A minibinder against the Bartonella Killer protein

The binder covers a largely helical surface of the Killer protein from Bartonella. Phenylalanines and aliphatic side chains make a hydrophobic patch, interrupted by an asparagine and bordered by lysines at one end and an aspartate at the other. The binder, 65 residues long, meets this surface with two helices joined by an acidic loop.

Target sequence: MAIVSFKHKGLKLFFETGSHKGIQSAHAKKLANILVILDTISSPEQVTIKSYRLHALTGDLKGYWSMRVSANWRVTFRFIGTDIELVDYQDYH

Starting binder: DAKRFARLFFLLRIFKRFLFDDDDDDDDGDNGDDRREEASFIFQLLYKKFRPSDHRAFIRLFLSL

Here is the predicted structure of the unmutated complex.
């Protein structure tokens, strides 16, 4: 139950150091909470707070999950066993 | 060990930022319930992450933030 890899370098730096250099500072609080969640859960059923809008993606992103950062921004990731990989942070207009 | 303590400090720093960064805005939103729910959820996740022998230290550190 841990994050083992990131796709987004700025988010990785934020996770490791608290630096905002690769993220929007307005998102820092929500991203911090999302990162705690991703580093601690072992399955999607453990995310019981509906405001995160956790859901599985389809199509080209089949196997990925999405959590809401803001109206236009999402964190996406995959489970690998009980760990989480390929954490990304992206604009979903 | 050192890795365990580093992860602990990161998680506590994140939780402190949640509490600290949140208090300049009073309540433009109607989402006070969501914030309380979110904080409780994060606390429960962090609590489960610690061994039972660490729970007292976790509680003391949480209260000091």
């Amino acid at each position: 139950m841990a994050i083992v890899s990131f796709k987004h370098k700025g988010l990785k730096l934020f996770f490791e150091t608290g630096s905002h250099k690769g993220i929007q500072s307005a998102h820092a609080k929500k991203l911090a909470n999302i990162l705690v969640i991703l580093d601690t859960i072992s399955s999607p059923e453990q995310v019981t707070i509906k405001s995160y809008r956790l859901h599985a993606l389809t199509g080209d992103l089949k196997g990925y999950w999405s959590m809401r950062v803001s109206a236009n921004w999402r964190v996406t990731f995959r489970f690998i066993g009980t760990d989480i990989e390929l954490v990304d942070y992206q604009d979903y207009h | 060990d050192a890795k365990r303590f580093a992860r602990l400090f990161f998680l506590l720093r994140i939780f402190k930022r949640f509490l600290f960064d949140d208090d300049d805005d009073d309540d433009d939103g109607d989402n006070g319930d969501d914030r309380r729910e979110e904080a409780s959820f994060i606390f429960q996740l962090l609590y489960k992450k610690f061994r039972p022998s660490d729970h007292r230290a976790f509680i003391r550190l949480f209260l000091s933030l």

At the outset, the binder's first helix sets Phe10 against target Phe15 and Leu11 against target Val36, while Arg7 pairs with target Asp39. The second helix lays Phe41, Ile42, Leu45 and Leu46 over the region around target Val36 and Ile37. Each mutant is made from the best design so far, the incumbent, and compared with it; substitutions are always in the binder. All structures and binding effects described here are predicted by computation, and none comes from an experiment.

1. Asp22Asn, in the loop, scores about level with the incumbent and is not kept. Both side chains only graze target Lys29, so the lost negative charge probably contributes little.

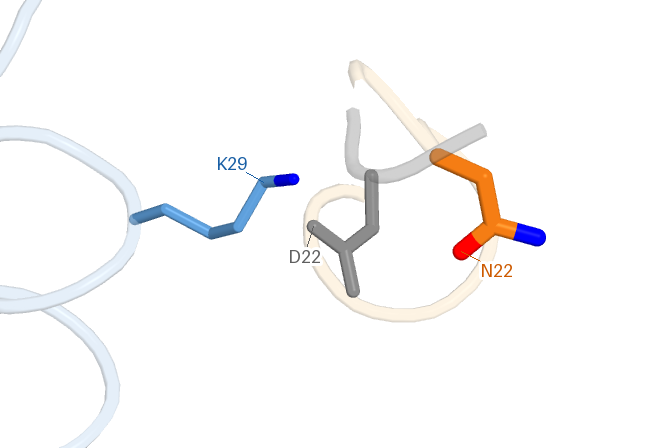
Asp22Asn beside target Lys29, with the old side chain in gray, the new one in orange and the target in blue. Here and below, any dashes link polar atoms that lie close in one sampled model; the text follows the consensus of the predictions, so the two can differ.

2. Arg7Ala, Phe10Met and Phe18Tyr in the first helix, with Ile42Glu in the second, are predicted to destabilize the complex. The mutant cannot be placed reliably, so only the old contacts offer clues. Alanine cannot keep the salt bridge to target Asp39, and glutamate brings a charge to where Ile42 meets target Asn33, Val36 and Ile37. Either could be costly, as could altering the two aromatic rings.

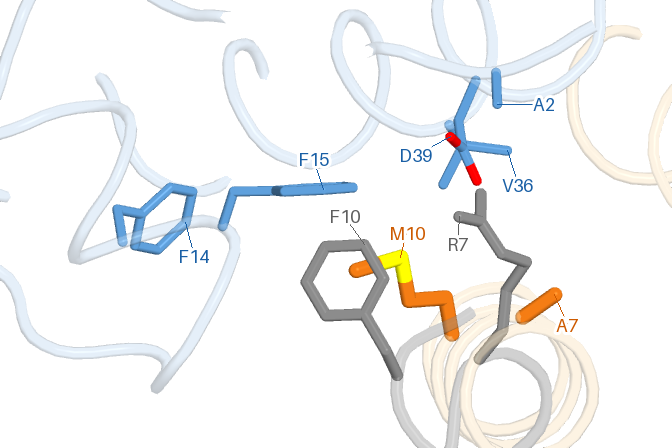
Phe10Met and Arg7Ala, overlaid on the incumbent's pose, near target Phe14, Phe15, Val36 and Asp39.

3. Phe10Ile in the first helix, combined with Glu38Tyr, Leu45Asn and Leu46Phe in the second, scores below the incumbent. No dependable binding geometry emerges. Polar asparagine seems a poor substitute for a leucine lying against target Ile37, Thr40 and Ile41, and tyrosine cannot reproduce the salt bridge to target Lys30, but the individual effects cannot be separated.

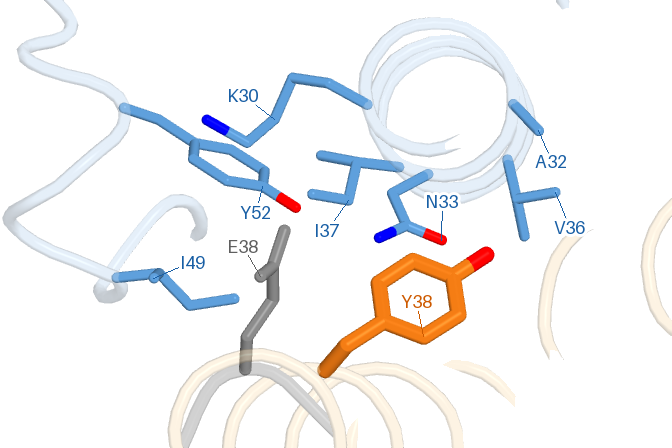
Glu38Tyr among target residues including Lys30, Asn33, Ile49 and Tyr52.

4. Arg17Gln, in the first helix, leaves predicted stability essentially unchanged. Neither residue makes a lasting contact with the target, and the arginine stays.

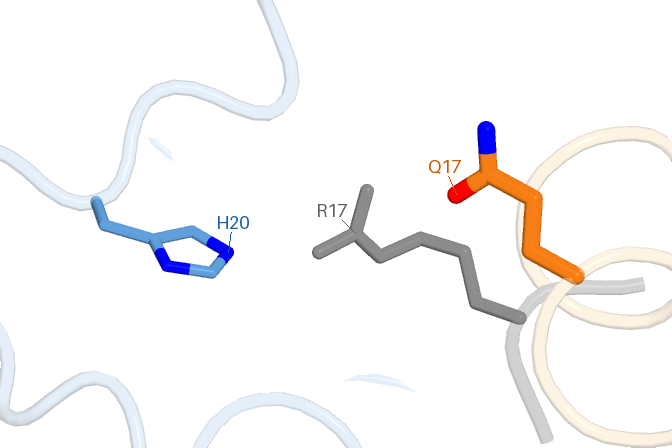
Arg17Gln, shown with target His20.

5. With Glu37Leu, in the second helix, the mutant roughly ties the incumbent and is set aside. Glutamate rests against target Ile49, whereas leucine only brushes it. A more hydrophobic side chain apparently gains nothing without a close fit.

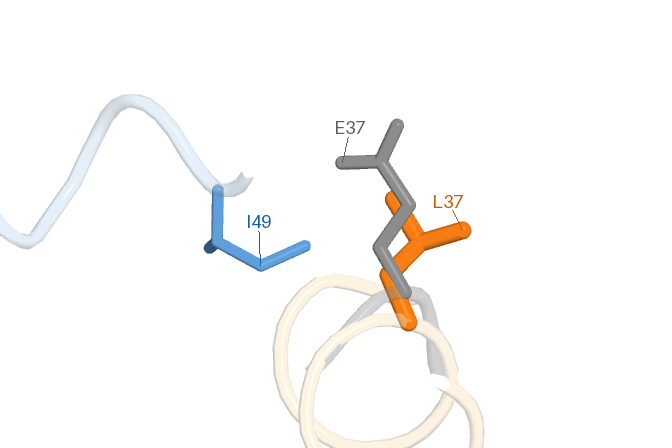
Glu37Leu next to target Ile49.

6. Arg17Tyr also scores on a par with the incumbent. Like arginine and glutamine here, tyrosine finds no regular partner on the target. Elsewhere, binder Arg7 settles against target Asp39 and binder Asp21 forms a salt bridge with target Lys29, without evident benefit. The starting design remains the incumbent.

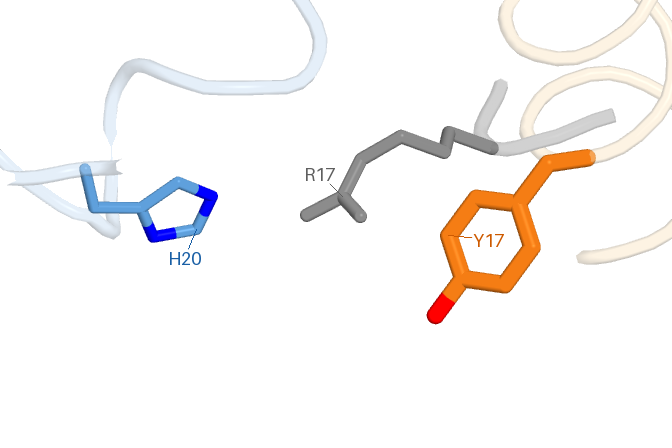
Arg17Tyr, shown with target His20.

7. Ile14Phe in the first helix, Asp21His and Asp28Thr in the loop, and Phe41His in the second helix are together predicted to stabilize the complex, and all are carried forward. Where Ile14 hardly reaches target Ala32, the new ring nestles among target Phe14, Phe15, Ala32, Leu35 and Val36. Binder His41 gives up some of phenylalanine's nonpolar contact but hydrogen-bonds to target Thr48 and the backbone of Gln46. Unlike the aspartate it replaces, Thr28 engages the target, lying against Lys30 and making a backbone hydrogen bond with Arg68, while His21 only skims target Lys29. Binder Asp27 and Asp30 also gain polar links to target His27 and Lys30, respectively. Filling the hydrophobic pocket is a plausible source of the gain, though this mutant alone cannot assign credit.

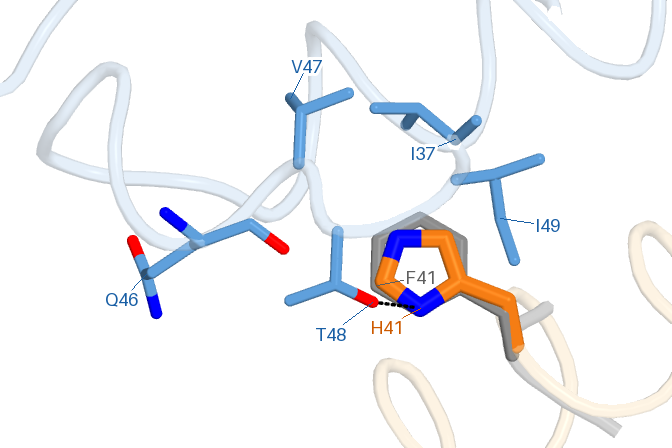
Phe41His with target Ile37, Gln46, Val47, Thr48 and Ile49.

8. Leu19Gly, near the end of the first helix, scores above the incumbent and replaces it. A backbone hydrogen bond to target Lys29 gives way to glancing contacts with Lys29, Ala32 and Asn33. Binder Phe18 shifts from target Ala32 to Gly18, and hydrogen bonds to target His27 and Asn33 disappear. These contacts do not explain the gain; perhaps removing the side chain relieves crowding.

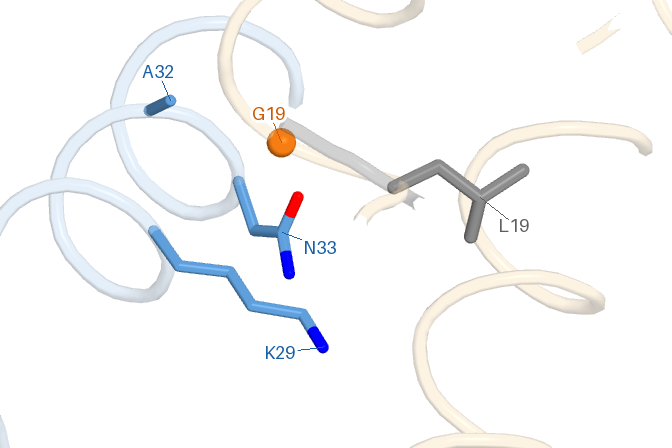
Leu19Gly near target Lys29, Ala32 and Asn33, with the earlier binder overlaid on the mutant's pose.

9. Glu38Arg, in the second helix, is predicted to be roughly neutral and is not adopted. Glutamate's salt bridge to target Lys30 and hydrogen bond to target Tyr52 are exchanged for contact with target Ile49, and binder Thr28 and Asp30 lose their hold. New hydrogen bonds to target Asn33, from binder Gly19 and Asp22, may compensate for the charge reversal.

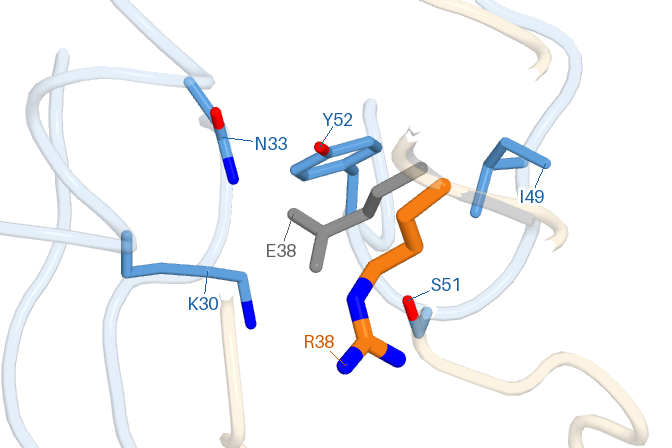
Glu38Arg with target Lys30, Asn33, Ile49, Ser51 and Tyr52.

10. Phe18Arg, Asp27Gly, Ile42Ala and Leu46Val, spread over both helices and the loop, are predicted to destabilize the complex severely. The mutant's position on the target is uncertain. In the incumbent, Ile42 covers target Asn33 and Ile37, and Leu46 covers target Val36, so shortening both probably leaves a gap. The changes at Phe18, beside target Phe14, and Asp27, beside target Ala26, may also contribute.

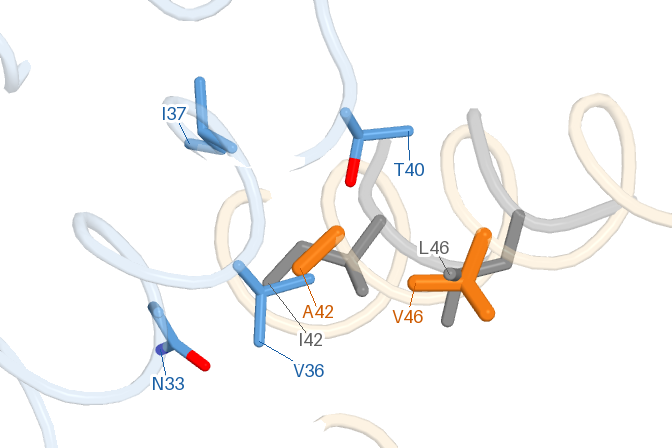
Ile42Ala and Leu46Val with target Asn33, Val36, Ile37 and Thr40.

11. A mutant carrying Arg7Asn, Asp27Arg, Asp30Glu and His41Tyr scores below the incumbent. The salt bridges from binder positions 7 and 30 to target Asp39 and Lys30 vanish, and loop residues 27 and 28 also disengage. Tyr41 preserves a hydrogen bond to the backbone of target Gln46. Poorer charge complementarity is a reasonable explanation, although no substitution is tested alone.

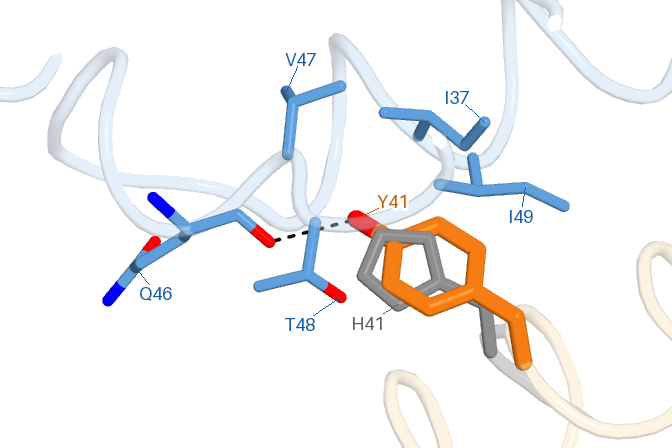
His41Tyr with target Ile37, Gln46, Val47, Thr48 and Ile49.

12. Arg7Phe, by itself in the first helix, scores far below the incumbent. The modelled binder no longer has a well-defined seat. Arginine forms a salt bridge with target Asp39, and a bulky, uncharged ring offers that carboxylate no equivalent, which suggests that the pair helps to position the helix.

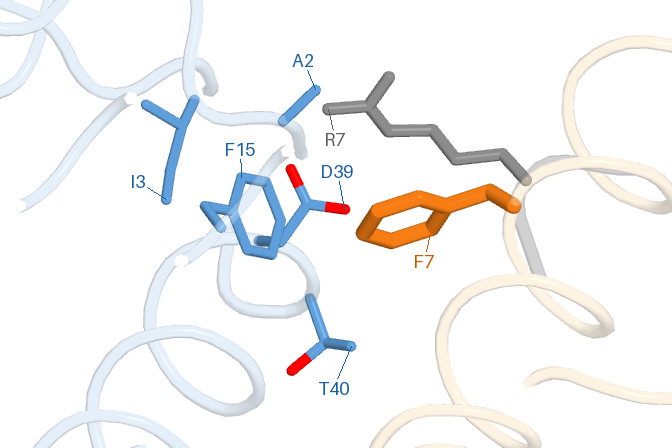
Arg7Phe, overlaid on the incumbent's pose, with target Ala2, Ile3, Phe15, Asp39 and Thr40.

13. Gly19Phe is predicted to destabilize the complex, so glycine stays. For all its size, the ring makes only faint contact with target Lys29 and Asn33, and binder Phe18 again meets target Ala32, as it does alongside Leu19. With both leucine and phenylalanine scoring below glycine, this position seems to favor smallness or backbone freedom.

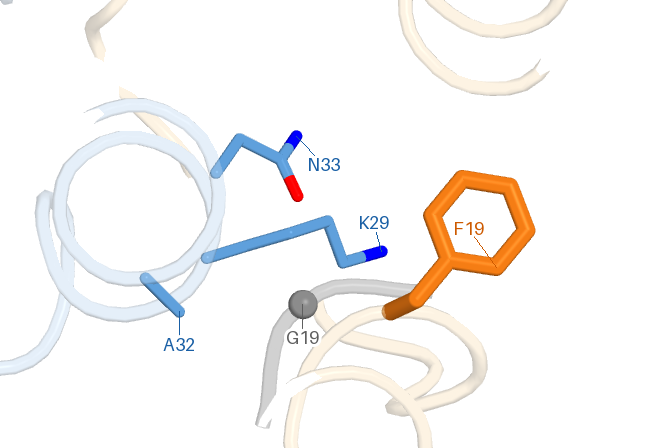
Gly19Phe near target Lys29, Ala32 and Asn33.

14. Phe14Met, in the binder's first helix, scores below the incumbent. Methionine still reaches target Phe15, Ala32 and Val36 but loses target Phe14 and Leu35. A slender, flexible chain appears to fill this pocket less well than a broad ring, even though both are hydrophobic.

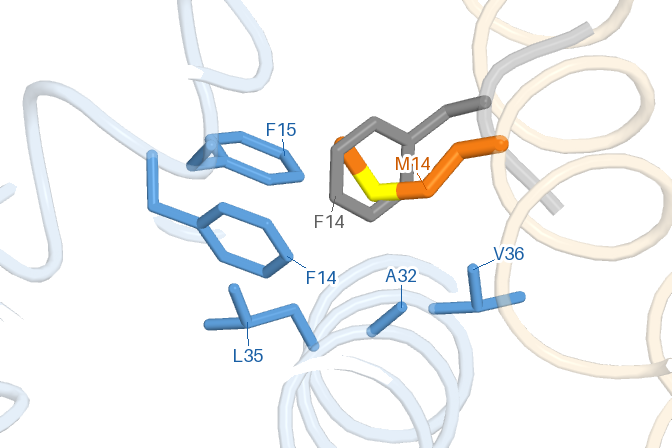
Binder Phe14Met among target Phe14, Phe15, Ala32, Leu35 and Val36.

15. Phe15Trp, at the next binder position, is predicted to stabilize the complex and gives a new incumbent. Phenylalanine simply leans on target Asn33, whereas tryptophan hydrogen-bonds to it and extends to target Val36. An indole, with an NH group on a large nonpolar ring, seems well suited to this mixed surface. Binder Gly19 and Glu38 also gain hydrogen bonds to Asn33, and binder Asp23 forms a salt bridge with target Lys29.

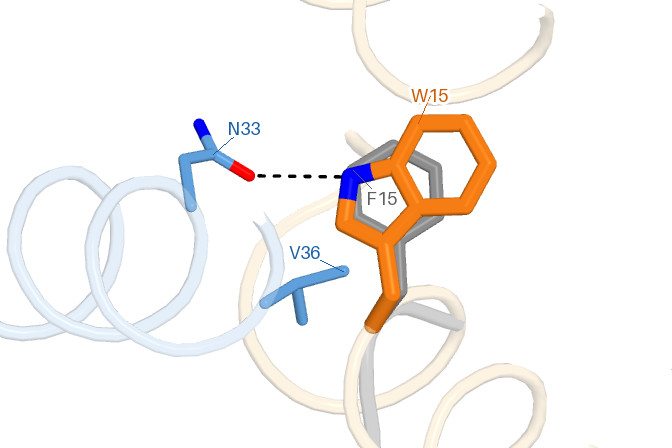
Binder Phe15Trp beside target Asn33 and Val36.

16. Phe18Asn, in the first helix, makes no appreciable difference to predicted stability and is not retained. Asparagine keeps the contact with target Phe14 and loses that with target Gly18, so an aromatic ring appears dispensable here.

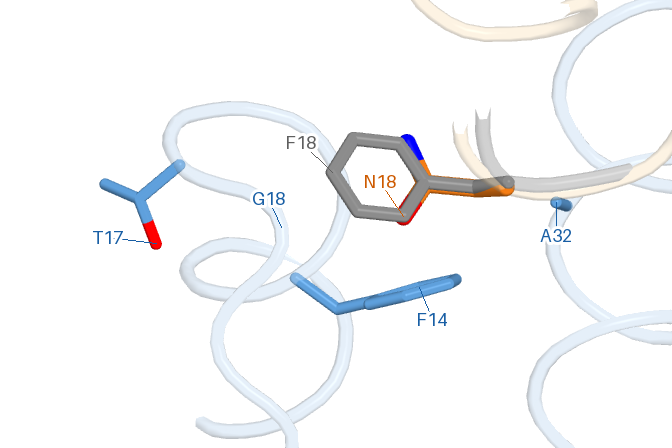
Phe18Asn with target Phe14, Thr17, Gly18 and Ala32.

17. Leu11Ala in the first helix, Asp23Gln and Asp30His in the loop, and Leu45Phe in the second helix together score far below the incumbent. Leu11 fits against target Phe15, Val36 and Asp39, whereas alanine scarcely reaches the surface. The loop forfeits its salt bridges to target Lys29 and Lys30. Phe45 keeps leucine's partners, target Ile37 and Ile41, and adds Thr40, so the lost packing and charge pairs elsewhere are the likelier causes, in unknown proportion.

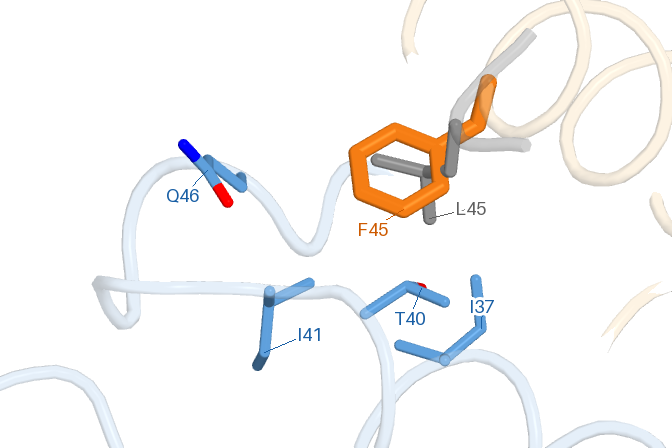
Leu45Phe with target Ile37, Thr40, Ile41 and Gln46.

18. Phe14Ile, which restores the binder's starting residue, is predicted to destabilize the complex greatly. Of the whole pocket that the ring occupies, the shorter, branched isoleucine only grazes target Phe15. This reversion isolates one substitution from mutant 7 and supports its importance: from phenylalanine to methionine to isoleucine, the predicted penalty grows as the pocket empties.

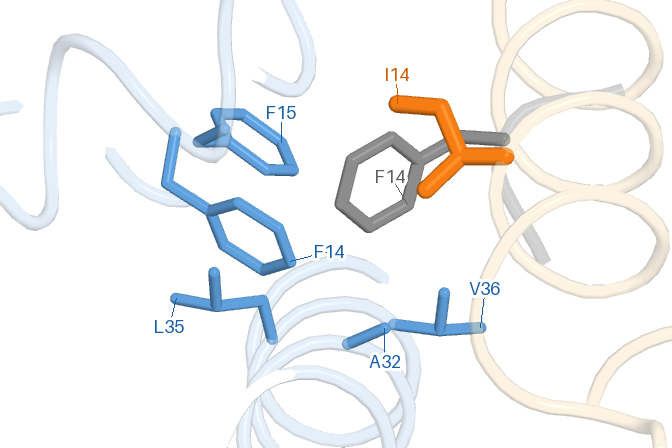
Binder Phe14Ile among target Phe14, Phe15, Ala32, Leu35 and Val36.

19. Arg7Phe, now in the binder that carries Trp15, again scores far below the incumbent. Target Asp39 is deprived of its salt-bridge partner, and no reliable arrangement of the complex is found. The added hydrogen bonds around target Asn33 apparently cannot make up for the change.

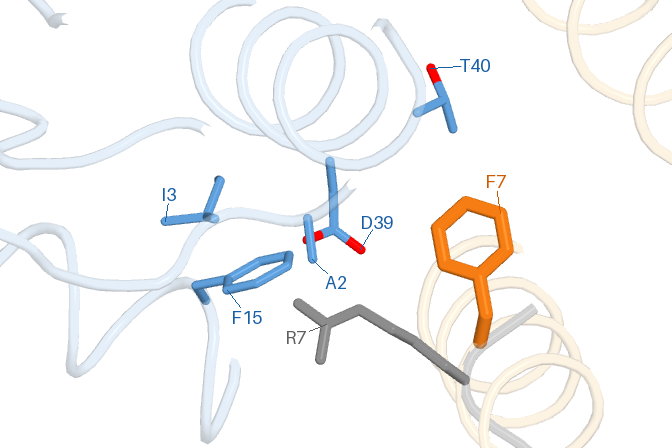
Arg7Phe, overlaid on the incumbent's pose, near target Ala2, Ile3, Phe15, Asp39 and Thr40.

The best design overall is mutant 15, which carries Ile14Phe, Phe15Trp, Leu19Gly, Asp21His, Asp28Thr and Phe41His. It scores far above the starting binder, and its interface is predicted with confidence.

Final binder: DAKRFARLFFLLRFWKRFGFHDDDDDDTGDNGDDRREEASHIFQLLYKKFRPSDHRAFIRLFLSL

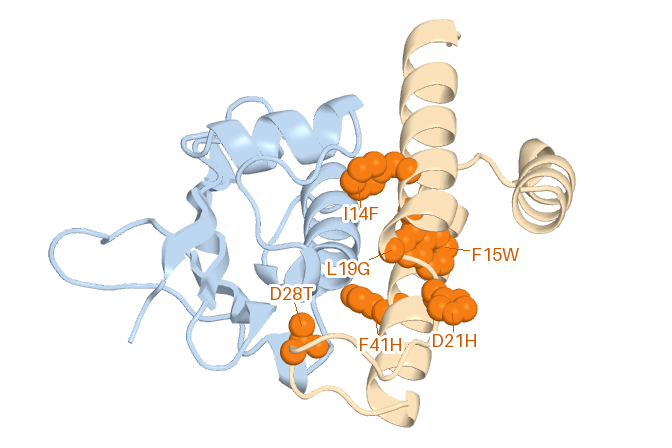
The whole final complex, with the target in pale blue, the binder in pale orange and the side chains that differ from the start as orange spheres.

Against this target, the predictions most clearly favor a first helix with arginine at position 7 to pair with target Asp39, phenylalanine at 14 to fill the pocket lined by target Phe14, Phe15, Ala32, Leu35 and Val36, and tryptophan at 15 to span target Asn33 and Val36. At position 19 they prefer glycine to the bulky residues tried.

On weaker evidence, drawn from combined substitutions, they favor substantial hydrophobic side chains at binder positions 11, 42, 45 and 46, around target Val36 and Ile37, and loop aspartates at 23 and 30, facing target Lys29 and Lys30. Binder Thr28 and His41 supply hydrogen bonds whose separate worth is untested. Positions 17, 18, 22, 37 and 38 tolerate the single substitutions tried, without gain. The changes to avoid, by these predictions, are replacing Arg7 with an uncharged residue, trading the ring at 14 for a nonaromatic chain, adding bulk at 19 and, less certainly, stripping the loop of its paired charges or making the central hydrophobic residues smaller or polar.